Mutating an antibody Fv against Arabidopsis SD3-1

The target is the G-type lectin S-receptor-like serine/threonine-protein kinase SD3-1 of Arabidopsis thaliana.

Target sequence: EIQLGSKLVVGENTLWVSNNGDFALGFFNPPGLLNRFSIGIWFNSNSIPYDQRKVVWVAGAGVVVSDNSSYFELTRNGELVLFDSLLGVPVWNSKTNRFSVSSALLRDDGNLVLLKDREEIVWQSFG

Starting heavy (HC) and light (LC) chains, each numbered sequentially: VH: QVQLQESGPGLVKPSQTLSLTCSFSGFSLSTRGYYVGWIRQPSGKGLEWLAHIYYSGYTSYNPSLKSRLTISKDTSKNQVSLKITSVTAADTAVYFCARVRYDWFRGYTAMDVWGQGTLVTVSS VL: DIQMTQSTSSLSASVGDRVTITCRASQSISNYLSWYQQKPGKAVKLLIYDASNLETGVPSRFSGSGSGTDYTLTISSLQQEDFATYFCQQYDNYPLTFGQGTKLEIK

Predicted complex (target, then binder):
Amino acid sequence: EIQLGSKLVVGENTLWVSNNGDFALGFFNPPGLLNRFSIGIWFNSNSIPYDQRKVVWVAGAGVVVSDNSSYFELTRNGELVLFDSLLGVPVWNSKTNRFSVSSALLRDDGNLVLLKDREEIVWQSFG
Amino acid sequence: QVQLQESGPGLVKPSQTLSLTCSFSGFSLSTRGYYVGWIRQPSGKGLEWLAHIYYSGYTSYNPSLKSRLTISKDTSKNQVSLKITSVTAADTAVYFCARVRYDWFRGYTAMDVWGQGTLVTVSS
Amino acid sequence: DIQMTQSTSSLSASVGDRVTITCRASQSISNYLSWYQQKPGKAVKLLIYDASNLETGVPSRFSGSGSGTDYTLTISSLQQEDFATYFCQQYDNYPLTFGQGTKLEIK
């Protein structure tokens, strides 16, 4: 379960992983873009190289950030924010700051959900 | 030991197709981690990137030359080839191949190993 | 296209000198910049990647610095083997582009 204030940074090679390990969420460099990075969810198999794994969701329909200090955060206000540190602006957010989000979960079906009271789904990636 | 070596025809007549081969050892394009690219240097001029190819078959080309370029690989032979169609004297240059490190998380980096280059002259 | 400019085409220097070579990009390149050394008859050698990271096997007298549009290669104490042409390259956006080079010559 992903707590408020949790953060992924481009280049730090850290992931949010489902409980059974089948899905991962993290930054990746989309093929055909030099050093531009998206947040995506992919099927997480140790037998398949990362760049052959199927990406099942991308934040903001493929918006990108441009440098290695950019980040993706579940804010203390319960919002998912993709922030471009070079531009100094958010490029996408979940718009959930008024939803009383208590945590996030990457489910074993690959769906990223935001939870109220650690139980009620108030936002999901597969909308 | 990572090594790349270019081979080509030396002399090509105008309007013909220039074919170049990069043979390499010490790494493979059968698995992830590397691009191989082509760069040229005309006499008395700077370096010009032409194209590169990833192990998956993904390619990218310099848009100023894209209509004339084809890059391909033969992973079983550890070779990458470049073809340039309809050559003119402006295509006379030393041609280099180079390896580039790529990582899913960190992206594309610099050309870490180069071949020694092969001169191609376009002359009638 | 991102233009890379090395304002100095040649430099004369002596062994032991501190040498600085500059490179300017036409737009910010987010430190996606490399420095190469080219000598006649030798393969091109990577010195610095990501603006400041020293490639394995490159002597520590080489260093890179800079950000945004302005980047610098420094050789802290020039050695005989360092006389060569040096060029920068950006890999922030396609097409990949190079500076025109700076030739470092014996004074």

Every structure here is predicted, and each verdict on binding is computed from those models, not measured.

The first variant puts asparagine in place of HC Tyr58, which touches target Gly32, and tryptophan in place of HC Phe105, which rests against target Asn13, Leu15, Trp42 and Tyr50. It ranks worse than the start. Asn58 makes no lasting contact, and Trp105 reaches target Gly11 but leaves Leu15 and Trp42. Either loss of packing could be responsible.

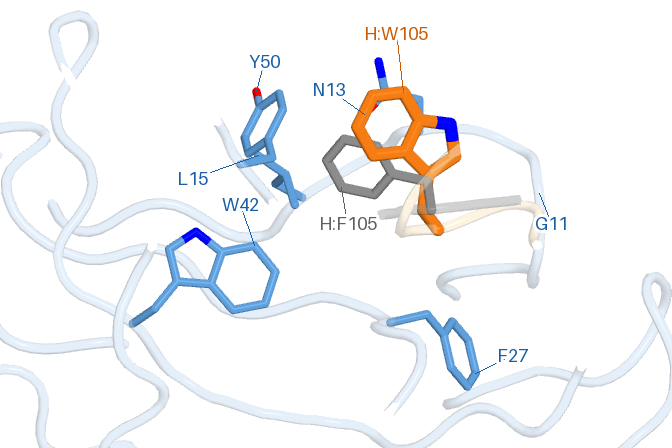
Tryptophan (orange) in place of HC Phe105 (gray), with target Gly11, Leu15, Trp42 and Tyr50 in blue. Here and below, any dashes link polar atoms that lie close in one sampled model; only those that persist from model to model count as bonds in the text.

Next come asparagine in place of HC Ser60 and isoleucine in place of HC Val100, where neither original consistently meets the target. The pair is probably a poorer predicted binder than the start. Asn60 only grazes target Gly32, while HC Tyr58 loses that contact, so the two may compete for space.

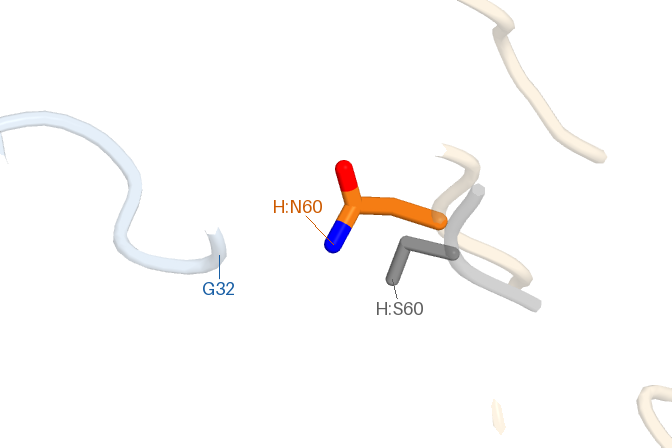
Asparagine in place of HC Ser60, with target Gly32.

Tyrosine in place of HC His52 alters a CDR-H2 residue with no regular target partner. This variant probably ranks worse than the start. The tyrosine finds no partner either, so the contacts offer no explanation.

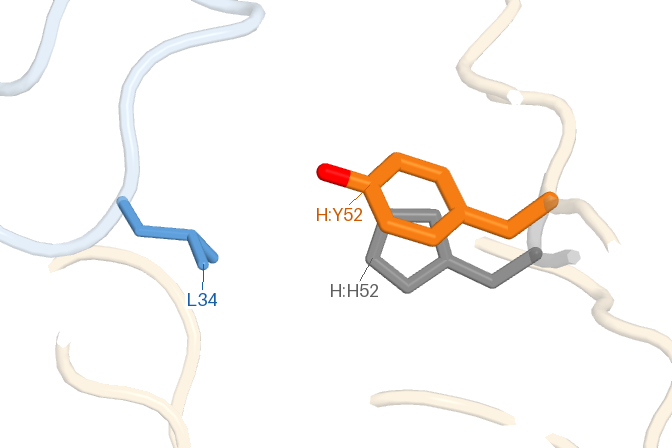
Tyrosine in place of HC His52, with target Leu34.

In CDR-H3, phenylalanine goes in place of HC Trp104, which lies against target Phe28, Trp42, Tyr50, Asp51 and Val55, and tryptophan in place of neighboring HC Phe105. Together they are predicted to diminish binding greatly. Phe104 keeps the backbone hydrogen bond to target Asn29 but loses Asp51 and Val55, while Trp105 loses target Trp42. This largely hydrophobic patch seems to suit the larger ring at 104 and the smaller at 105.

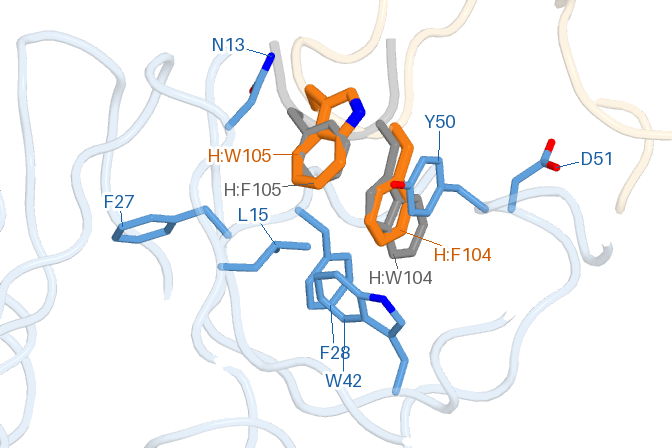
Phenylalanine in place of HC Trp104 and tryptophan in place of HC Phe105, with target Phe28, Trp42 and Tyr50.

Another variant has serine in place of HC Gly33, which has no stable contact, and isoleucine in place of HC Tyr58, beside target Gly32. It comes out far ahead in the prediction and becomes the running best. Ile58 settles against target Pro31, Ser33 brushes target Asp51, and LC Tyr94 gains a hydrogen bond to the target Gly32 backbone. A compact aliphatic side chain plausibly suits the proline ring, though neither mutation can be credited alone.

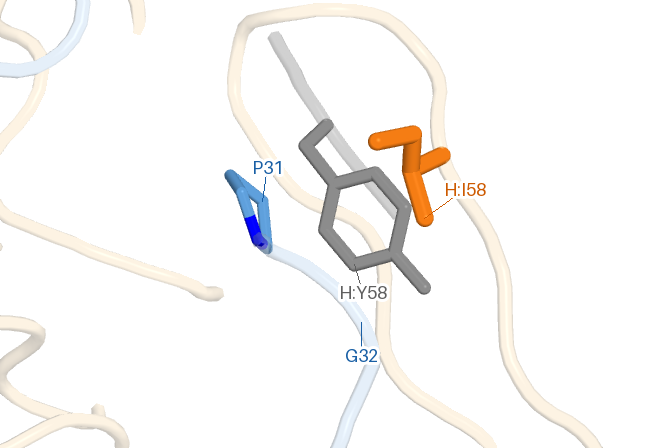
Isoleucine in place of HC Tyr58, with target Pro31 and Gly32.

On this background, threonine goes in place of HC Arg32, glycine in place of HC Ser33 and glutamine in place of HC Arg106. Arg32 leans on target Asp51 and Gln52, while the other two skim target Asp51 and Phe37, respectively. The ranking is about unchanged, so none is kept. Thr32 meets target Pro49 and hydrogen-bonds to Asp51, perhaps offsetting what is lost, while Gln106 stays peripheral.

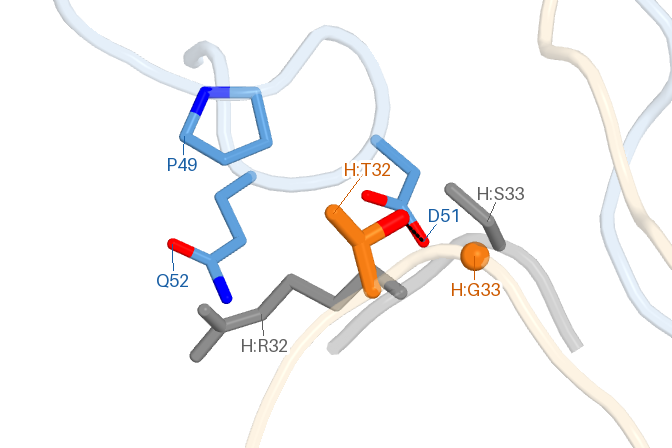
Threonine and glycine in place of HC Arg32 and Ser33, with target Pro49, Asp51 and Gln52.

Tryptophan in place of HC Phe105 is then tried alone, replacing a ring that here contacts target Asn13, Trp42 and Tyr50. It is a far poorer predicted binder than the running best. Trp105 trades target Asn13 for Leu15, and LC Tyr94 loses its bond to target Gly32. The indole may be too bulky to fit without disturbing the wider interface.

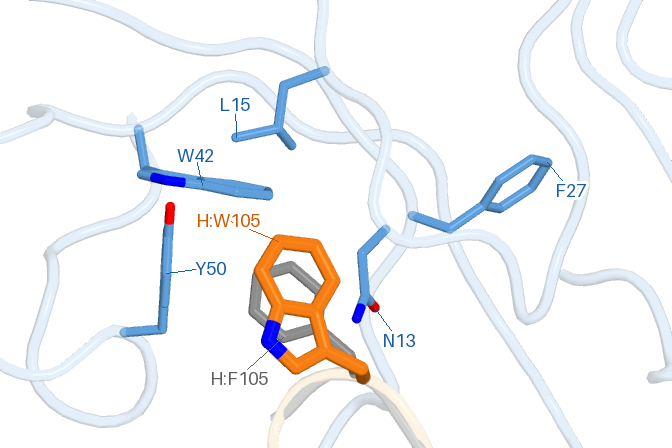
Tryptophan in place of HC Phe105, with target Asn13, Leu15, Trp42 and Tyr50.

Tyrosine in place of HC Ser33 enlarges a residue in light contact with target Asp51. The variant ranks about level and is set aside. The ring lies against Asp51 for no evident gain, suggesting a position tolerant of size.

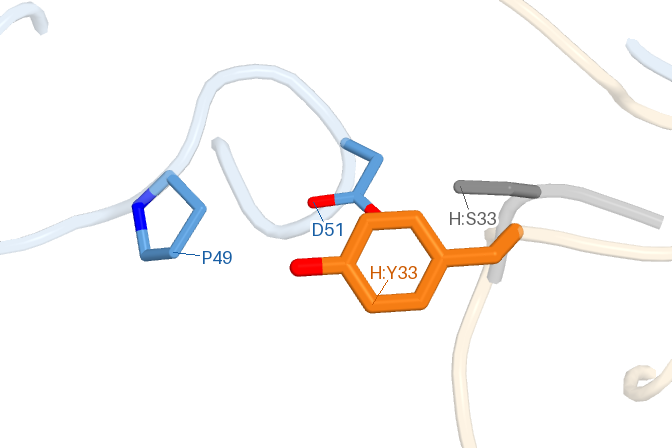
Tyrosine in place of HC Ser33, with target Pro49 and Asp51.

The next variant combines glycine in place of HC Ser33, tyrosine in place of HC Ile58 and tryptophan in place of HC Tyr108, whose respective target partners are Asp51, Pro31 and Leu34. It ranks far worse. Trp108 retains target Leu34, but Tyr58 shifts to target Gly32, and HC Tyr54 also leaves Pro31. Uncovering the proline is a plausible cost, although the tryptophan may contribute.

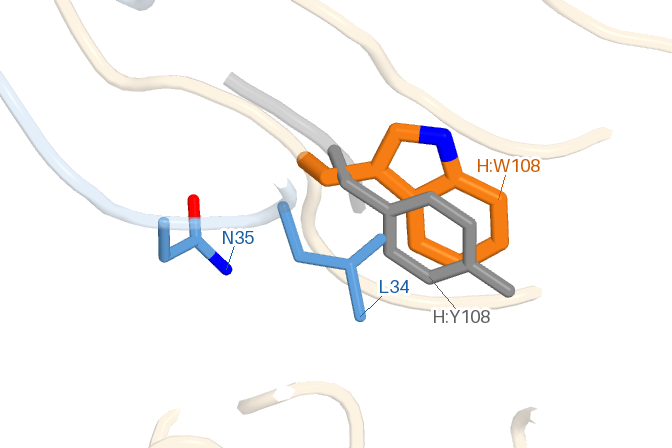
Tryptophan in place of HC Tyr108, with target Leu34 and Asn35.

Serine in place of HC Arg32 shortens the side chain lying along target Asp51 and Gln52. This is predicted to boost binding slightly and joins the running best. Ser32 holds no consistent contact, so the reason is unclear. The flexible arginine may have cost more to order than its contacts repaid.

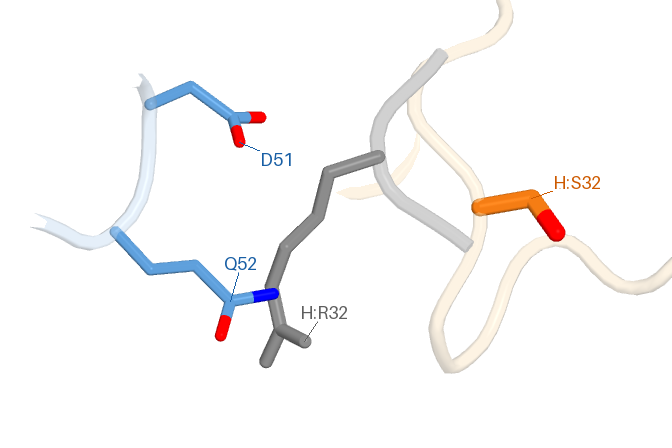
Serine in place of HC Arg32, with target Asp51 and Gln52.

Glycine in place of HC Ser33 is next combined with tyrosines in place of HC His52 and HC Ser60. Ser33 now hydrogen-bonds to target Asp51, His52 remains unengaged, and Ser60 just reaches target Gly32. The variant comes out behind in the prediction. Tyr52 grazes target Leu34 and Tyr60 bonds to the target Pro31 backbone, but HC Ile58 loses the proline and the Ser33 bond disappears. Those losses may outweigh the gains.

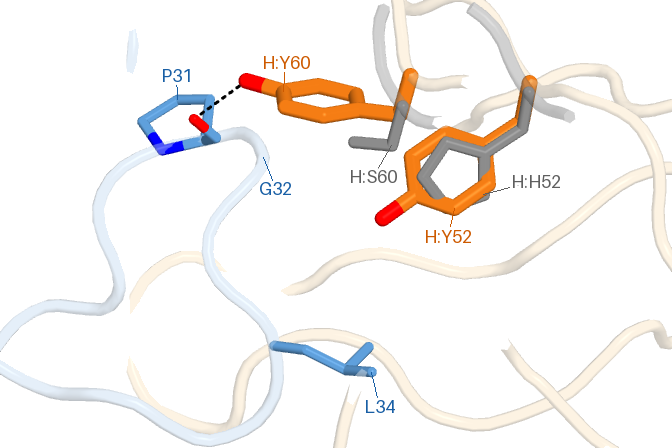
Tyrosines in place of HC His52 and Ser60, with target Pro31, Gly32 and Leu34.

Both chains change with glycine in place of HC Ser33, glutamine in place of HC Arg106 and tryptophan in place of LC Tyr94. The serine bonds to target Asp51, the arginine skims Phe37, and the tyrosine covers Gly32 and Leu34. Predicted binding holds about steady, and the running best stands. Trp94 preserves the target Gly32 backbone bond and Leu34 contact, while Gln106 bonds to the target Gly11 backbone, possibly compensating for the missing serine.

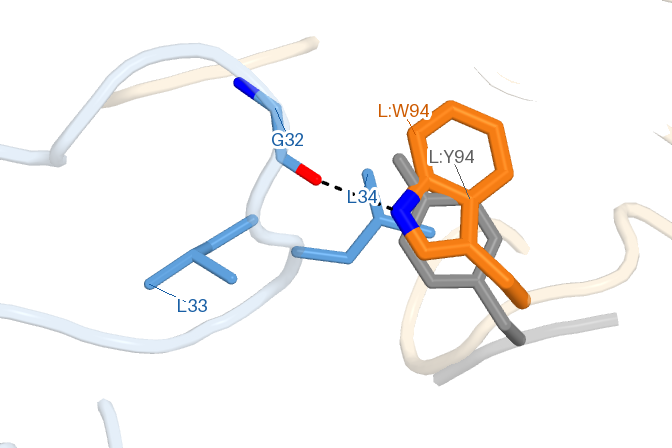
Tryptophan in place of LC Tyr94, with target Gly32, Leu33 and Leu34.

Isoleucine in place of HC Val100, which lacks a lasting contact, is paired with asparagine in place of LC Asp92, which hydrogen-bonds to target Asn35. The result is roughly a tie, and neither is carried forward. Ile100 stays unengaged and Asn92 keeps the bond, so the negative charge appears dispensable here.

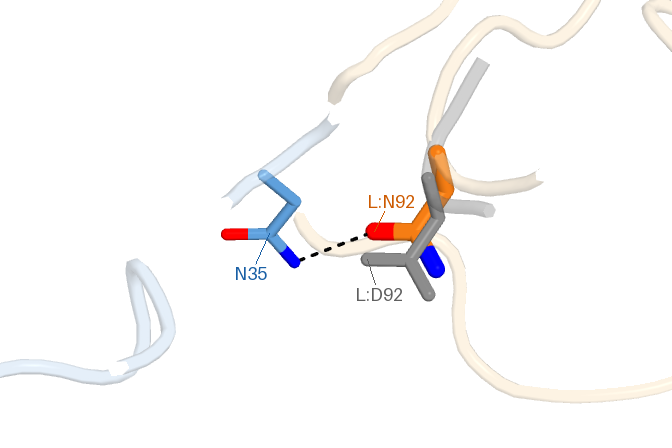
Asparagine in place of LC Asp92, with target Asn35.

A further variant has glycine in place of HC Ser33 and tyrosines in place of HC Ile58 and HC Ser60, which face target Asp51, Pro31 and Gly32, respectively. It is predicted to diminish binding sharply. Tyr58 still touches Pro31 and Tyr60 bonds to the Gly32 backbone, but HC Tyr35 loses its own bond there, and HC Tyr54 and Tyr102 come off the proline. The added rings may crowd their neighbors away from this target loop.

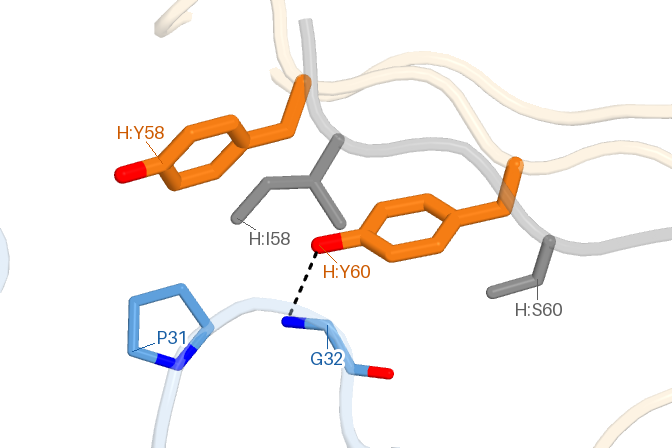
Tyrosines in place of HC Ile58 and Ser60, with target Pro31 and Gly32.

Phenylalanine in place of HC Leu29, which has no regular target partner, comes with asparagine in place of HC Ser60, at the edge of target Gly32. This variant ranks slightly better and becomes the running best. Phe29 stays unengaged, while Asn60 rests on Gly32 and hydrogen-bonds to its backbone. Asn60 was probably unhelpful in its earlier pairing, so it may fit better beside Ile58 than Tyr58, but other residues differ too and it is never tested alone.

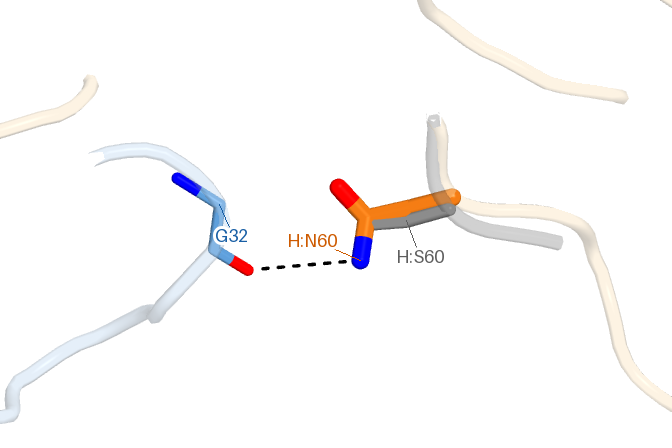
Asparagine in place of HC Ser60, with target Gly32.

The overall best carries HC Phe29, Ser32, Ser33, Ile58 and Asn60 with an unchanged LC, and is a far better predicted binder than the start, with a confidently modelled interface.

Final sequence: VH: QVQLQESGPGLVKPSQTLSLTCSFSGFSFSTSSYYVGWIRQPSGKGLEWLAHIYYSGITNYNPSLKSRLTISKDTSKNQVSLKITSVTAADTAVYFCARVRYDWFRGYTAMDVWGQGTLVTVSS VL: DIQMTQSTSSLSASVGDRVTITCRASQSISNYLSWYQQKPGKAVKLLIYDASNLETGVPSRFSGSGSGTDYTLTISSLQQEDFATYFCQQYDNYPLTFGQGTKLEIK

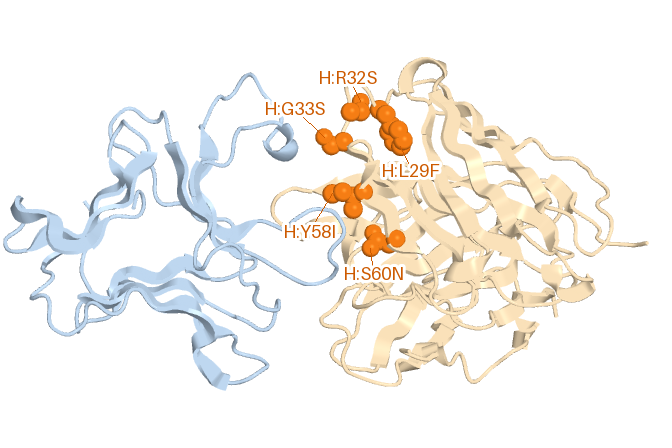
The final complex, with the target pale blue, the binder pale orange and mutated side chains as orange spheres.

The predictions favor a binder that fills the hydrophobic patch around target Trp42 and Tyr50 with tryptophan at HC 104 and phenylalanine at HC 105. Along the target loop at Pro31 and Gly32, they favor a compact hydrophobic residue at HC 58 and a small polar one at HC 60, a preference inferred from combined mutations. That appears to leave room for HC Tyr35, Tyr54 and Tyr102, while HC Tyr108 and an aromatic at LC 94 cover target Leu34. Target Asp51 takes hydrogen bonds from the hydroxyls of HC Tyr54, Tyr55 and the more replaceable Ser33, with no need for arginine at HC 32. Target Asn35 accepts aspartate or asparagine at LC 92. The predictions disfavor tryptophan at HC 105, combinations with tyrosine at HC 58 or 60, and probably tyrosine at HC 52.